# Fitting a minibinder to a Nocardiaceae helix-turn-helix protein

The surface the binder covers is a largely nonpolar patch of helices, bordered by loop residues. It belongs to the target, a helix-turn-helix type 11 domain-containing protein from Nocardiaceae, and the 67-residue minibinder lays two helices across it. All structures and binding effects described here are computed, not measured.

Target sequence: MCRESGRIGPVPKQNSPHSLDSALTLRRVARQQRIVEWLSSAPVPLTSPELAQRLRVRVRTVERDLARLRESGVPIDAVSGVHGGSRLASVADPRPVRLTVPEIAALIASLAALGPTETDSATSAMSALVEALTSH

Starting binder: SERERQRANLERHAGKLRRFKARLQRRLAERAREPGPGSPEETARDRFYEFVVDQILDVFEDVLAAL

A model of the two together, with the target as the first chain:
Amino acid sequence: MCRESGRIGPVPKQNSPHSLDSALTLRRVARQQRIVEWLSSAPVPLTSPELAQRLRVRVRTVERDLARLRESGVPIDAVSGVHGGSRLASVADPRPVRLTVPEIAALIASLAALGPTETDSATSAMSALVEALTSH
Amino acid sequence: SERERQRANLERHAGKLRRFKARLQRRLAERAREPGPGSPEETARDRFYEFVVDQILDVFEDVLAAL
């Protein structure tokens, strides 16, 4: 069966997983993940210009990314005012988990072994786990 | 750089873990001199924490050596 003519979409797909369309999709996903990580770790809302500066993209690109993240169900609030911007709603309501001491140790060891902390969430998780272990 | 940041983070956490281990060791030594009613359970708990901290520090040392 020929798949080229039967697969109608906004951008035609190639058979190769390394096509230009796949590369652009992966770059967009990586960019959007960085936005989520920065909003997750920020103590105050971040503006679209601040995000654009960090990502080295135009503000319009950030606003499109924020809209797509909201459409995907990510709880991003818009905060009005002089100190406004975007924030991740779930940061205000952390979810408690119950972990045994061996589970805490395994997580600490695993985070250390993954190499450089690439995200602020991984850094924050390491700090919280070490604090939990050492506060007995 | 990313490597330097990771090294600094791991060294900071290792320092906190070593200070906690030192605290555990002081508690174990104090309890050995003046045992109390709950001493066996407290000693077992502190020795378990010491073992866990040592396992974590072994991993940190291996990671730091590979950086």

Residues numbered above 100 are the target's; all others named here are the binder's. Each trial modifies the running best, initially the starting binder, and is compared with it.

## Along the two binder helices

Trial 1. For this binder, Leu17→Tyr + Tyr49→Ser is predicted to hinder binding. Originally, Leu17 rests on target Val130, and Tyr49 on Val101, Leu133 and His136. The variant cannot be placed reliably, so crowding at 17 and lost packing at 49 are only possible explanations. The starting binder stays.

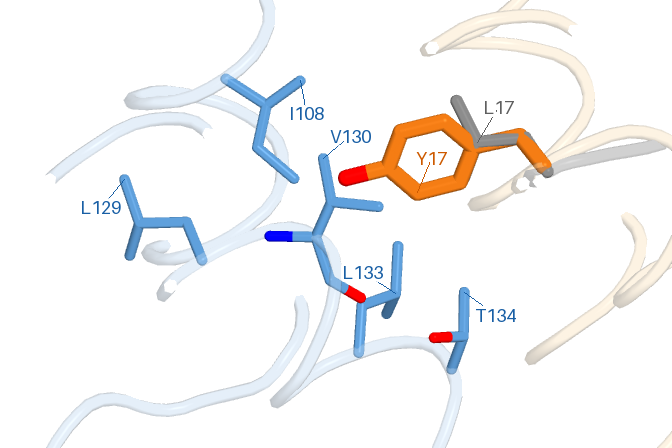
Leu17→Tyr overlaid on the earlier pose, with the old side chain gray, the new one orange, and target residues, including Val130 and Leu133, blue. The close-ups each come from a single predicted structure, whose polar contacts are dashed; the discussion ignores those that don't recur across predictions.

Trial 2. The Gln6→Phe + His13→Gln variant is predicted to bind the target more tightly than the running best. Gln6 meets only target Gly115, whereas Phe6 also covers Ala112 and Pro116, nonpolar surfaces that suit an aromatic ring. Gln13 keeps the histidine's contacts with Met126, Ser127 and Val130 and adds a hydrogen bond to Ser127. Binder Leu67 also reaches Pro116. Either substitution could be responsible, and both are carried forward.

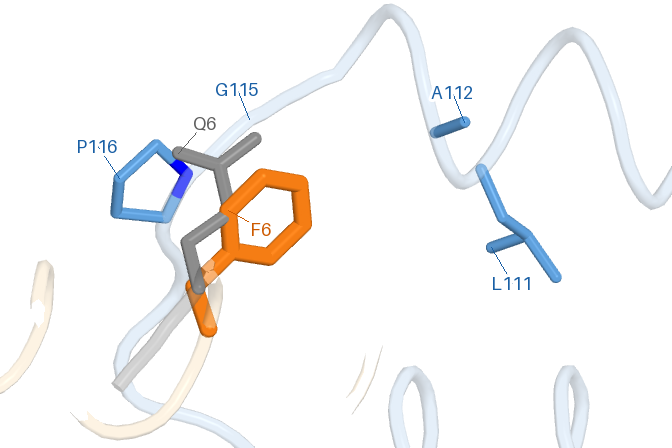
Gln6→Phe beside target Leu111, Ala112, Gly115 and Pro116.

Trial 3. The Glu2→Arg + Phe60→Met mutant is classified as roughly affinity-neutral in the prediction. Arg2 settles against target Pro116, which Glu2 only grazes, but Met60 merely brushes Ile108, Ala112 and Met126, where the phenylalanine sits firmly. Binder Arg27 and Val63 also lose contacts. A gain may be offsetting a loss; neither substitution is kept.

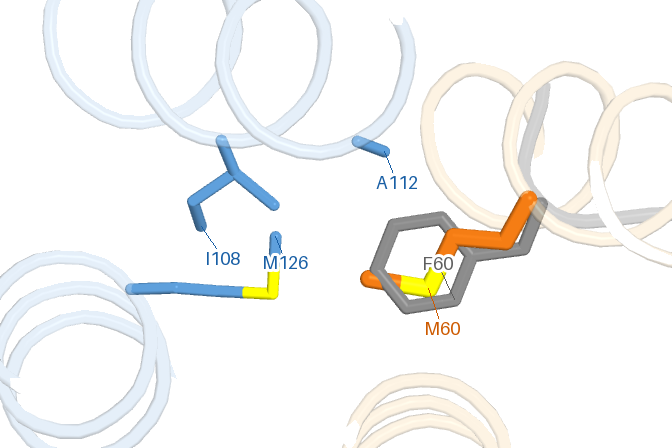
Phe60→Met beside target Ile108, Ala112 and Met126.

Trial 4. With Arg27→Met + Val52→Ile, predicted affinity stays about where it was. Met27 gives up a hydrogen bond to the backbone of target His136, while the larger Ile52 adds Ala105 to the valine's contacts with Val101 and Leu133. The effects may be small or may cancel, and the running best is unchanged.

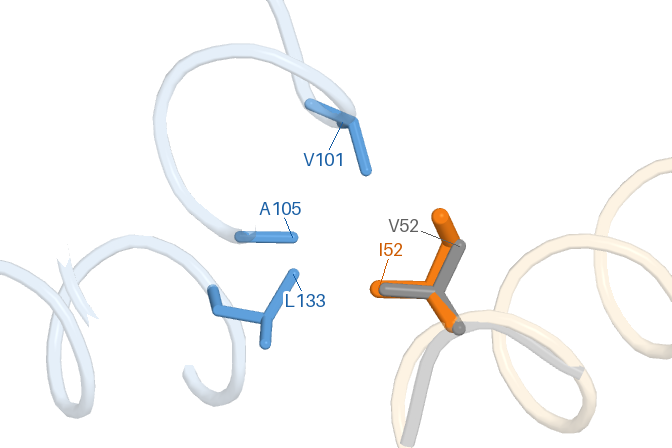
Val52→Ile near target Val101, Ala105 and Leu133, with the old binder overlaid on the new pose.

## The target's Pro116 loop and Val101 patch

Trial 5. Phe6→Gln + Tyr49→Val is expected to hinder binding. Gln6 retreats to target Gly115 alone. Val49 only skims Leu133, losing the tyrosine's packing and its hydrogen bond to His136, and binder Val52, Val63 and Leu67 lose contacts too. Removing the rings probably loosens both ends of the interface. The pair is discarded.

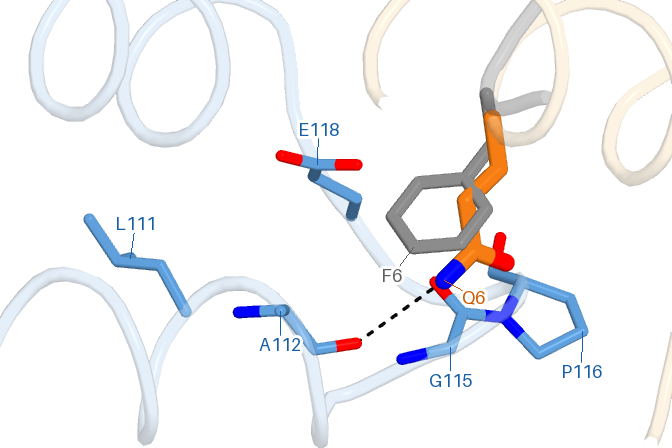
Phe6→Gln beside target Ala112, Gly115 and Pro116.

Trial 6. The complex between the target and the Glu2→Arg + Gly15→Ala variant is modelled as tighter than that of the running best. Arg2 again lies against target Pro116, and it replaces a negative charge near Glu118 with a positive one. Position 15 makes no lasting target contact either way, though alanine may steady the helix. Both are carried forward, their separate contributions unresolved.

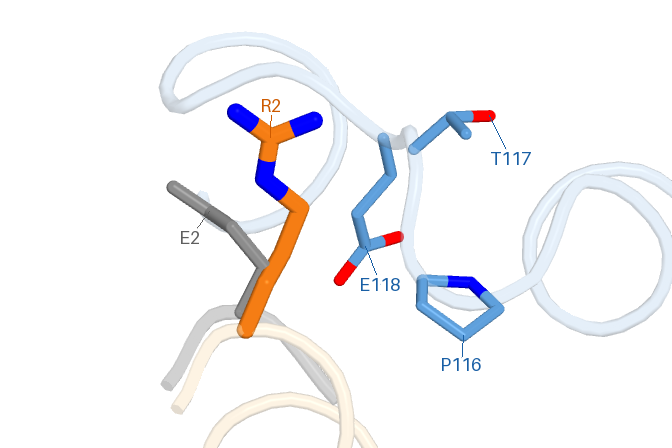
Glu2→Arg beside target Pro116, Thr117 and Glu118.

Trial 7. The Tyr49→Leu + Val52→His mutant is computed to be about affinity-neutral. Both positions let go of target Leu133, but Leu49 still holds Val101 and His136, and His52 spans Val101, Pro102 and Ala105. Leucine may be large enough to do much of the tyrosine's work. The running best stands.

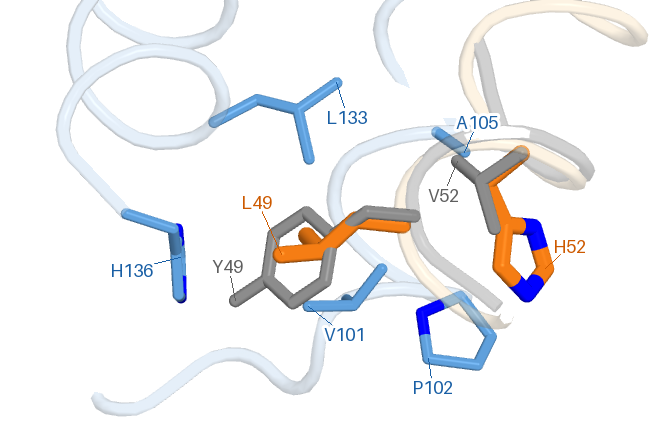
Tyr49→Leu + Val52→His among target Val101, Pro102, Ala105, Leu133 and His136.

Trial 8. With Arg3→Glu + Ala66→Gly, modelled affinity is essentially unchanged. Glu3 makes fuller contact with target Pro116 than Arg3 does, while position 66 has no consistent target partner before or after. The extra contact brings no evident net benefit, and neither substitution is retained.

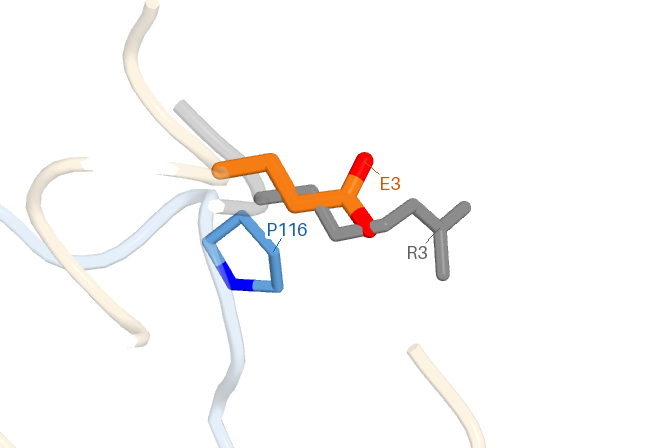
Arg3→Glu beside target Pro116.

## The nonpolar center and its rim

Trial 9. For this binder, Leu17→Arg + Phe20→Val is predicted to hinder binding severely. In the running best, Leu17 lies on target Val130, and Phe20 on Thr134 and His136. No dependable arrangement emerges for the variant. A charge in a nonpolar site and the loss of a broad ring are both plausible causes. The pair is dropped.

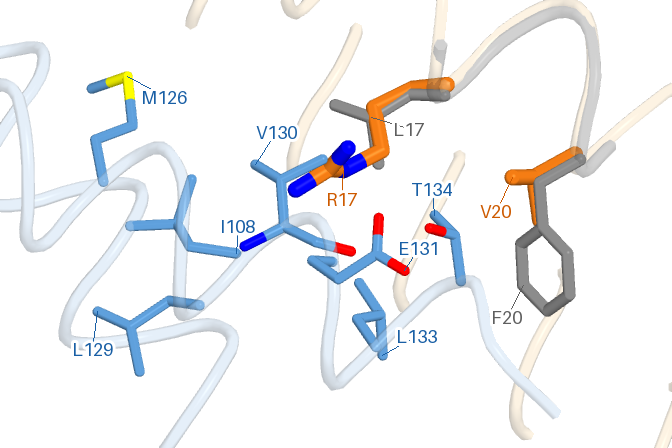
Leu17→Arg + Phe20→Val overlaid on the earlier pose, near target Val130, Leu133 and Thr134.

Trial 10. The Asn9→Ile + Ile56→Lys variant is expected to bind far less tightly than the running best. Asn9 only brushes target Thr123, Met126 and Ser127, whereas Ile56 nestles against Ala105 and Ile108. The variant's placement is uncertain, but burying lysine's charge on that nonpolar surface would probably be costly. Neither substitution is kept.

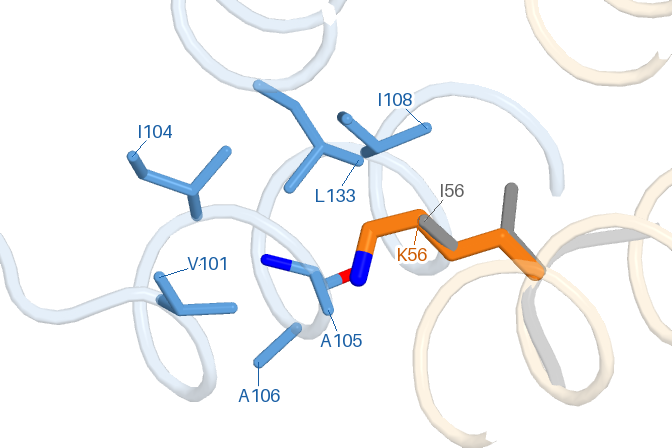
Ile56→Lys overlaid on the earlier pose, near target Ala105 and Ile108.

Trial 11. The Arg3→Val + Ile56→Tyr mutant is classified as strongly affinity-reducing in the prediction. It alters a glancing contact with target Pro116 and the close fit against Ala105 and Ile108, and its own contacts cannot be assigned with confidence. Tyrosine may simply be too bulky for position 56. The running best remains.

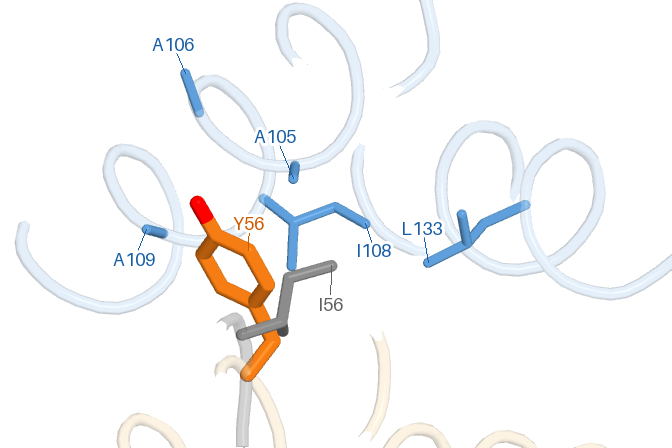
Ile56→Tyr beside target Ala105, Ile108 and Ala109.

Trial 12. With Pro35→Gly + Val52→His, computed affinity holds roughly level. Position 35, in the binder's loop, has no stable target contact in either form. His52 again trades target Leu133 for Pro102 and Ala105 while keeping Val101, and binder Gln13 gains packing against Ser127. Position 52 appears tolerant, but the pair is not adopted.

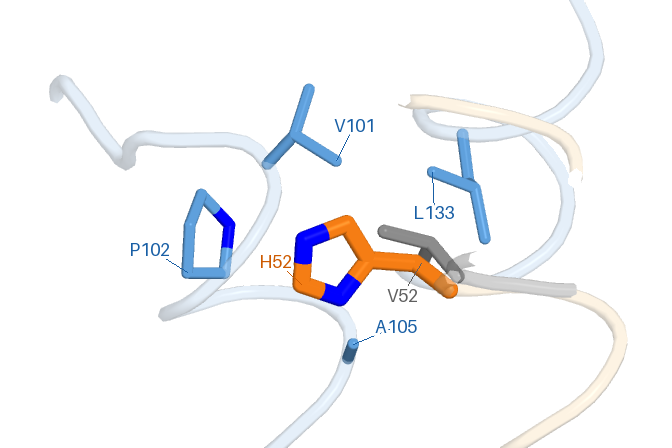
Val52→His beside target Val101, Pro102, Ala105 and Leu133.

Trial 13. Leu17→Val + Phe60→Asp is predicted to hinder binding greatly. The original side chains cover target Val130 and the cluster of Ile108, Ala112 and Met126; the variant finds no convincing position. Aspartate is probably a poor match for that greasy cluster, and the shorter valine may fall short of Val130. Both are set aside.

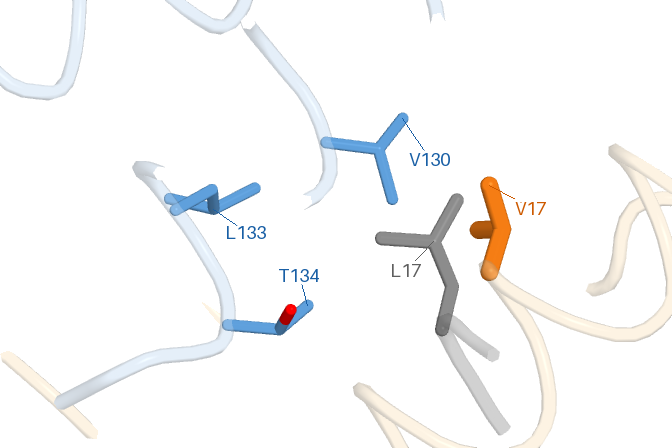
Leu17→Val overlaid on the earlier pose, near target Val130, Leu133 and Thr134.

## Around target Val101 and His136

Trial 14. The Phe48→Glu + Gln55→Asn variant is predicted to bind more tightly than the running best. Phe48 leans on target Val101 and Pro102, which Glu48 hardly reaches, and neither residue at 55 engages the target steadily. The contacts do not explain the gain. Both substitutions are carried forward.

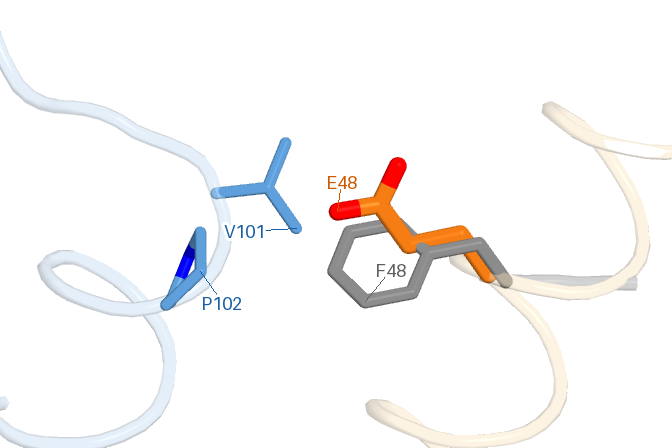
Phe48→Glu beside target Val101 and Pro102.

Trial 15. The Phe20→Ile + Tyr49→Thr mutant is computed to be affinity-reducing. Ile20 keeps target Thr134 but exchanges His136 for Leu133. Thr49 only grazes the tyrosine's partners and loses the hydrogen bond to His136, while binder Arg2 and Val52 also shed contacts. The smaller side chains seem to leave this end poorly covered, and they are not kept.

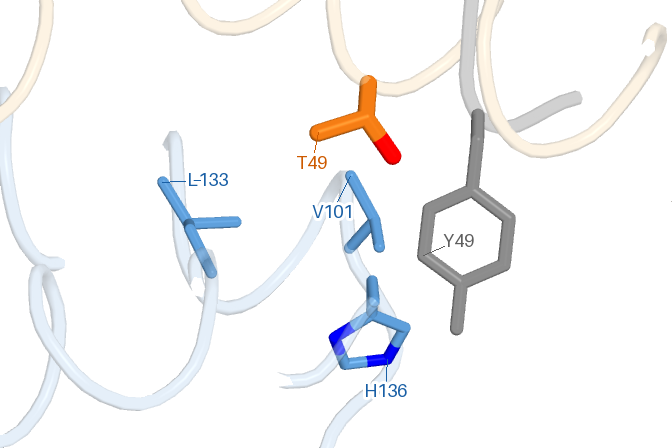
Tyr49→Thr beside target Val101, Leu133 and His136.

Trial 16. With Arg3→Lys + Phe20→Asp, predicted affinity falls. Lys3 skims target Pro116 just as arginine does, but Asp20 retains only Thr134, losing His136. Elsewhere, binder Arg23 loses its hydrogen bond to the Thr134 backbone, and Arg2 and Leu10 lose packing, although Gln13 and Tyr49 gain contacts. Replacing the ring is the likelier cause. The running best stays.

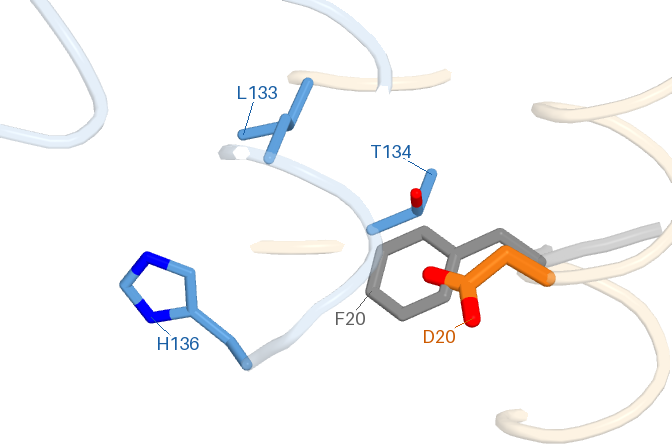
Phe20→Asp beside target Leu133, Thr134 and His136.

## Around target Ala112 and Met126

Trial 17. For this binder, Asn9→Leu + Leu10→Phe is expected to hinder binding severely. Leu9 sits more closely on target Thr123 and Met126, and Phe10 keeps the leucine's partners, Ala112 and Met126. Binder Lys16 even gains a salt bridge to Glu131. However, Arg2 leaves Pro116, Phe6 leaves Ala112, and Gln13 shifts its packing from Met126 to Ser127. The added bulk may push neighboring residues out of place. The pair is rejected.

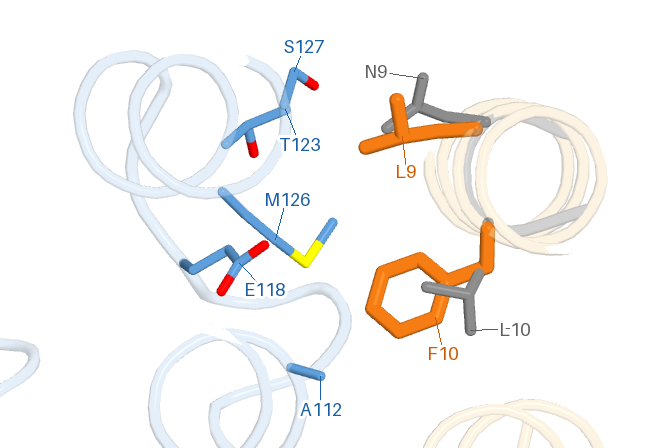
Asn9→Leu + Leu10→Phe near target Ala112, Thr123 and Met126, with the old binder overlaid on the new pose.

Trial 18. The complex with the Phe6→Ser + Phe60→Ile variant is modelled as weaker than that of the running best. Ser6 still touches target Gly115 and Pro116 and hydrogen-bonds to the Gly115 backbone, but it loses Ala112. Ile60 keeps only Met126, and binder Val52 slips off Leu133. The new bond apparently cannot repay the lost packing, and neither substitution is kept.

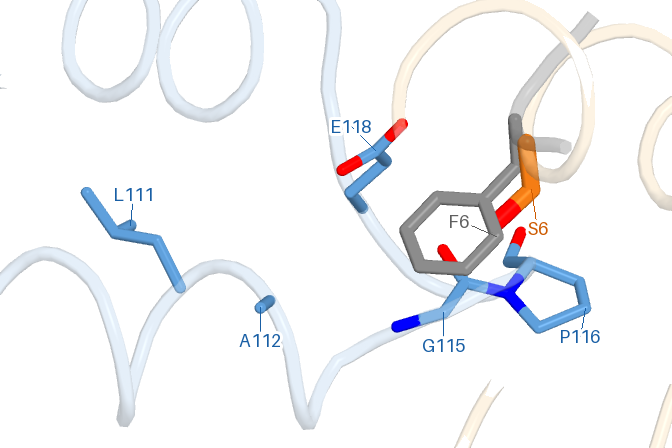
Phe6→Ser beside target Ala112, Gly115 and Pro116.

## The whole interface

The overall best design comes from trial 14 and carries Glu2→Arg + Gln6→Phe + His13→Gln + Gly15→Ala + Phe48→Glu + Gln55→Asn. It is predicted to bind far better than the starting binder, with a confidently modelled interface.

Final binder: SRRERFRANLERQAAKLRRFKARLQRRLAERAREPGPGSPEETARDREYEFVVDNILDVFEDVLAAL

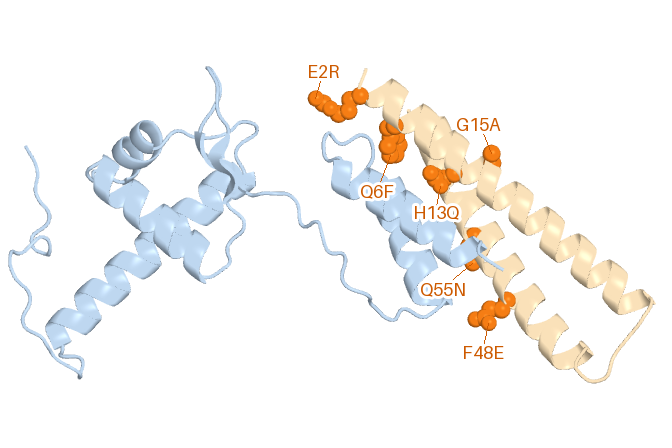
The final complex, with the target pale blue, the binder pale orange, and side chains that differ from the start as orange spheres.

The predictions favor a closely fitted nonpolar center: binder Leu10 on target Ala112 and Met126, Leu17 on Val130, Ile56 on Ala105 and Ile108, and Phe60 across Ile108, Ala112 and Met126. Large side chains flank it, with Phe6 at the Pro116 loop and Phe20 and Tyr49 near His136. Leucine appears tolerable at 49, as do isoleucine and histidine at 52, and position 48 needs no ring. Polar partners complete the favored design: Arg2 forms a salt bridge with target Glu118, Gln13 hydrogen-bonds to Ser127, and Arg23 and Arg27 bond to the backbone of Thr134 and His136.

Because the substitutions come in pairs, preferences at single positions remain inferences. Within that limit, the predictions favor avoiding charge at binder positions 17, 20, 56 and 60, extra bulk at 17, at 56 or at 9 and 10 together, and small side chains at 6, 20 and 49.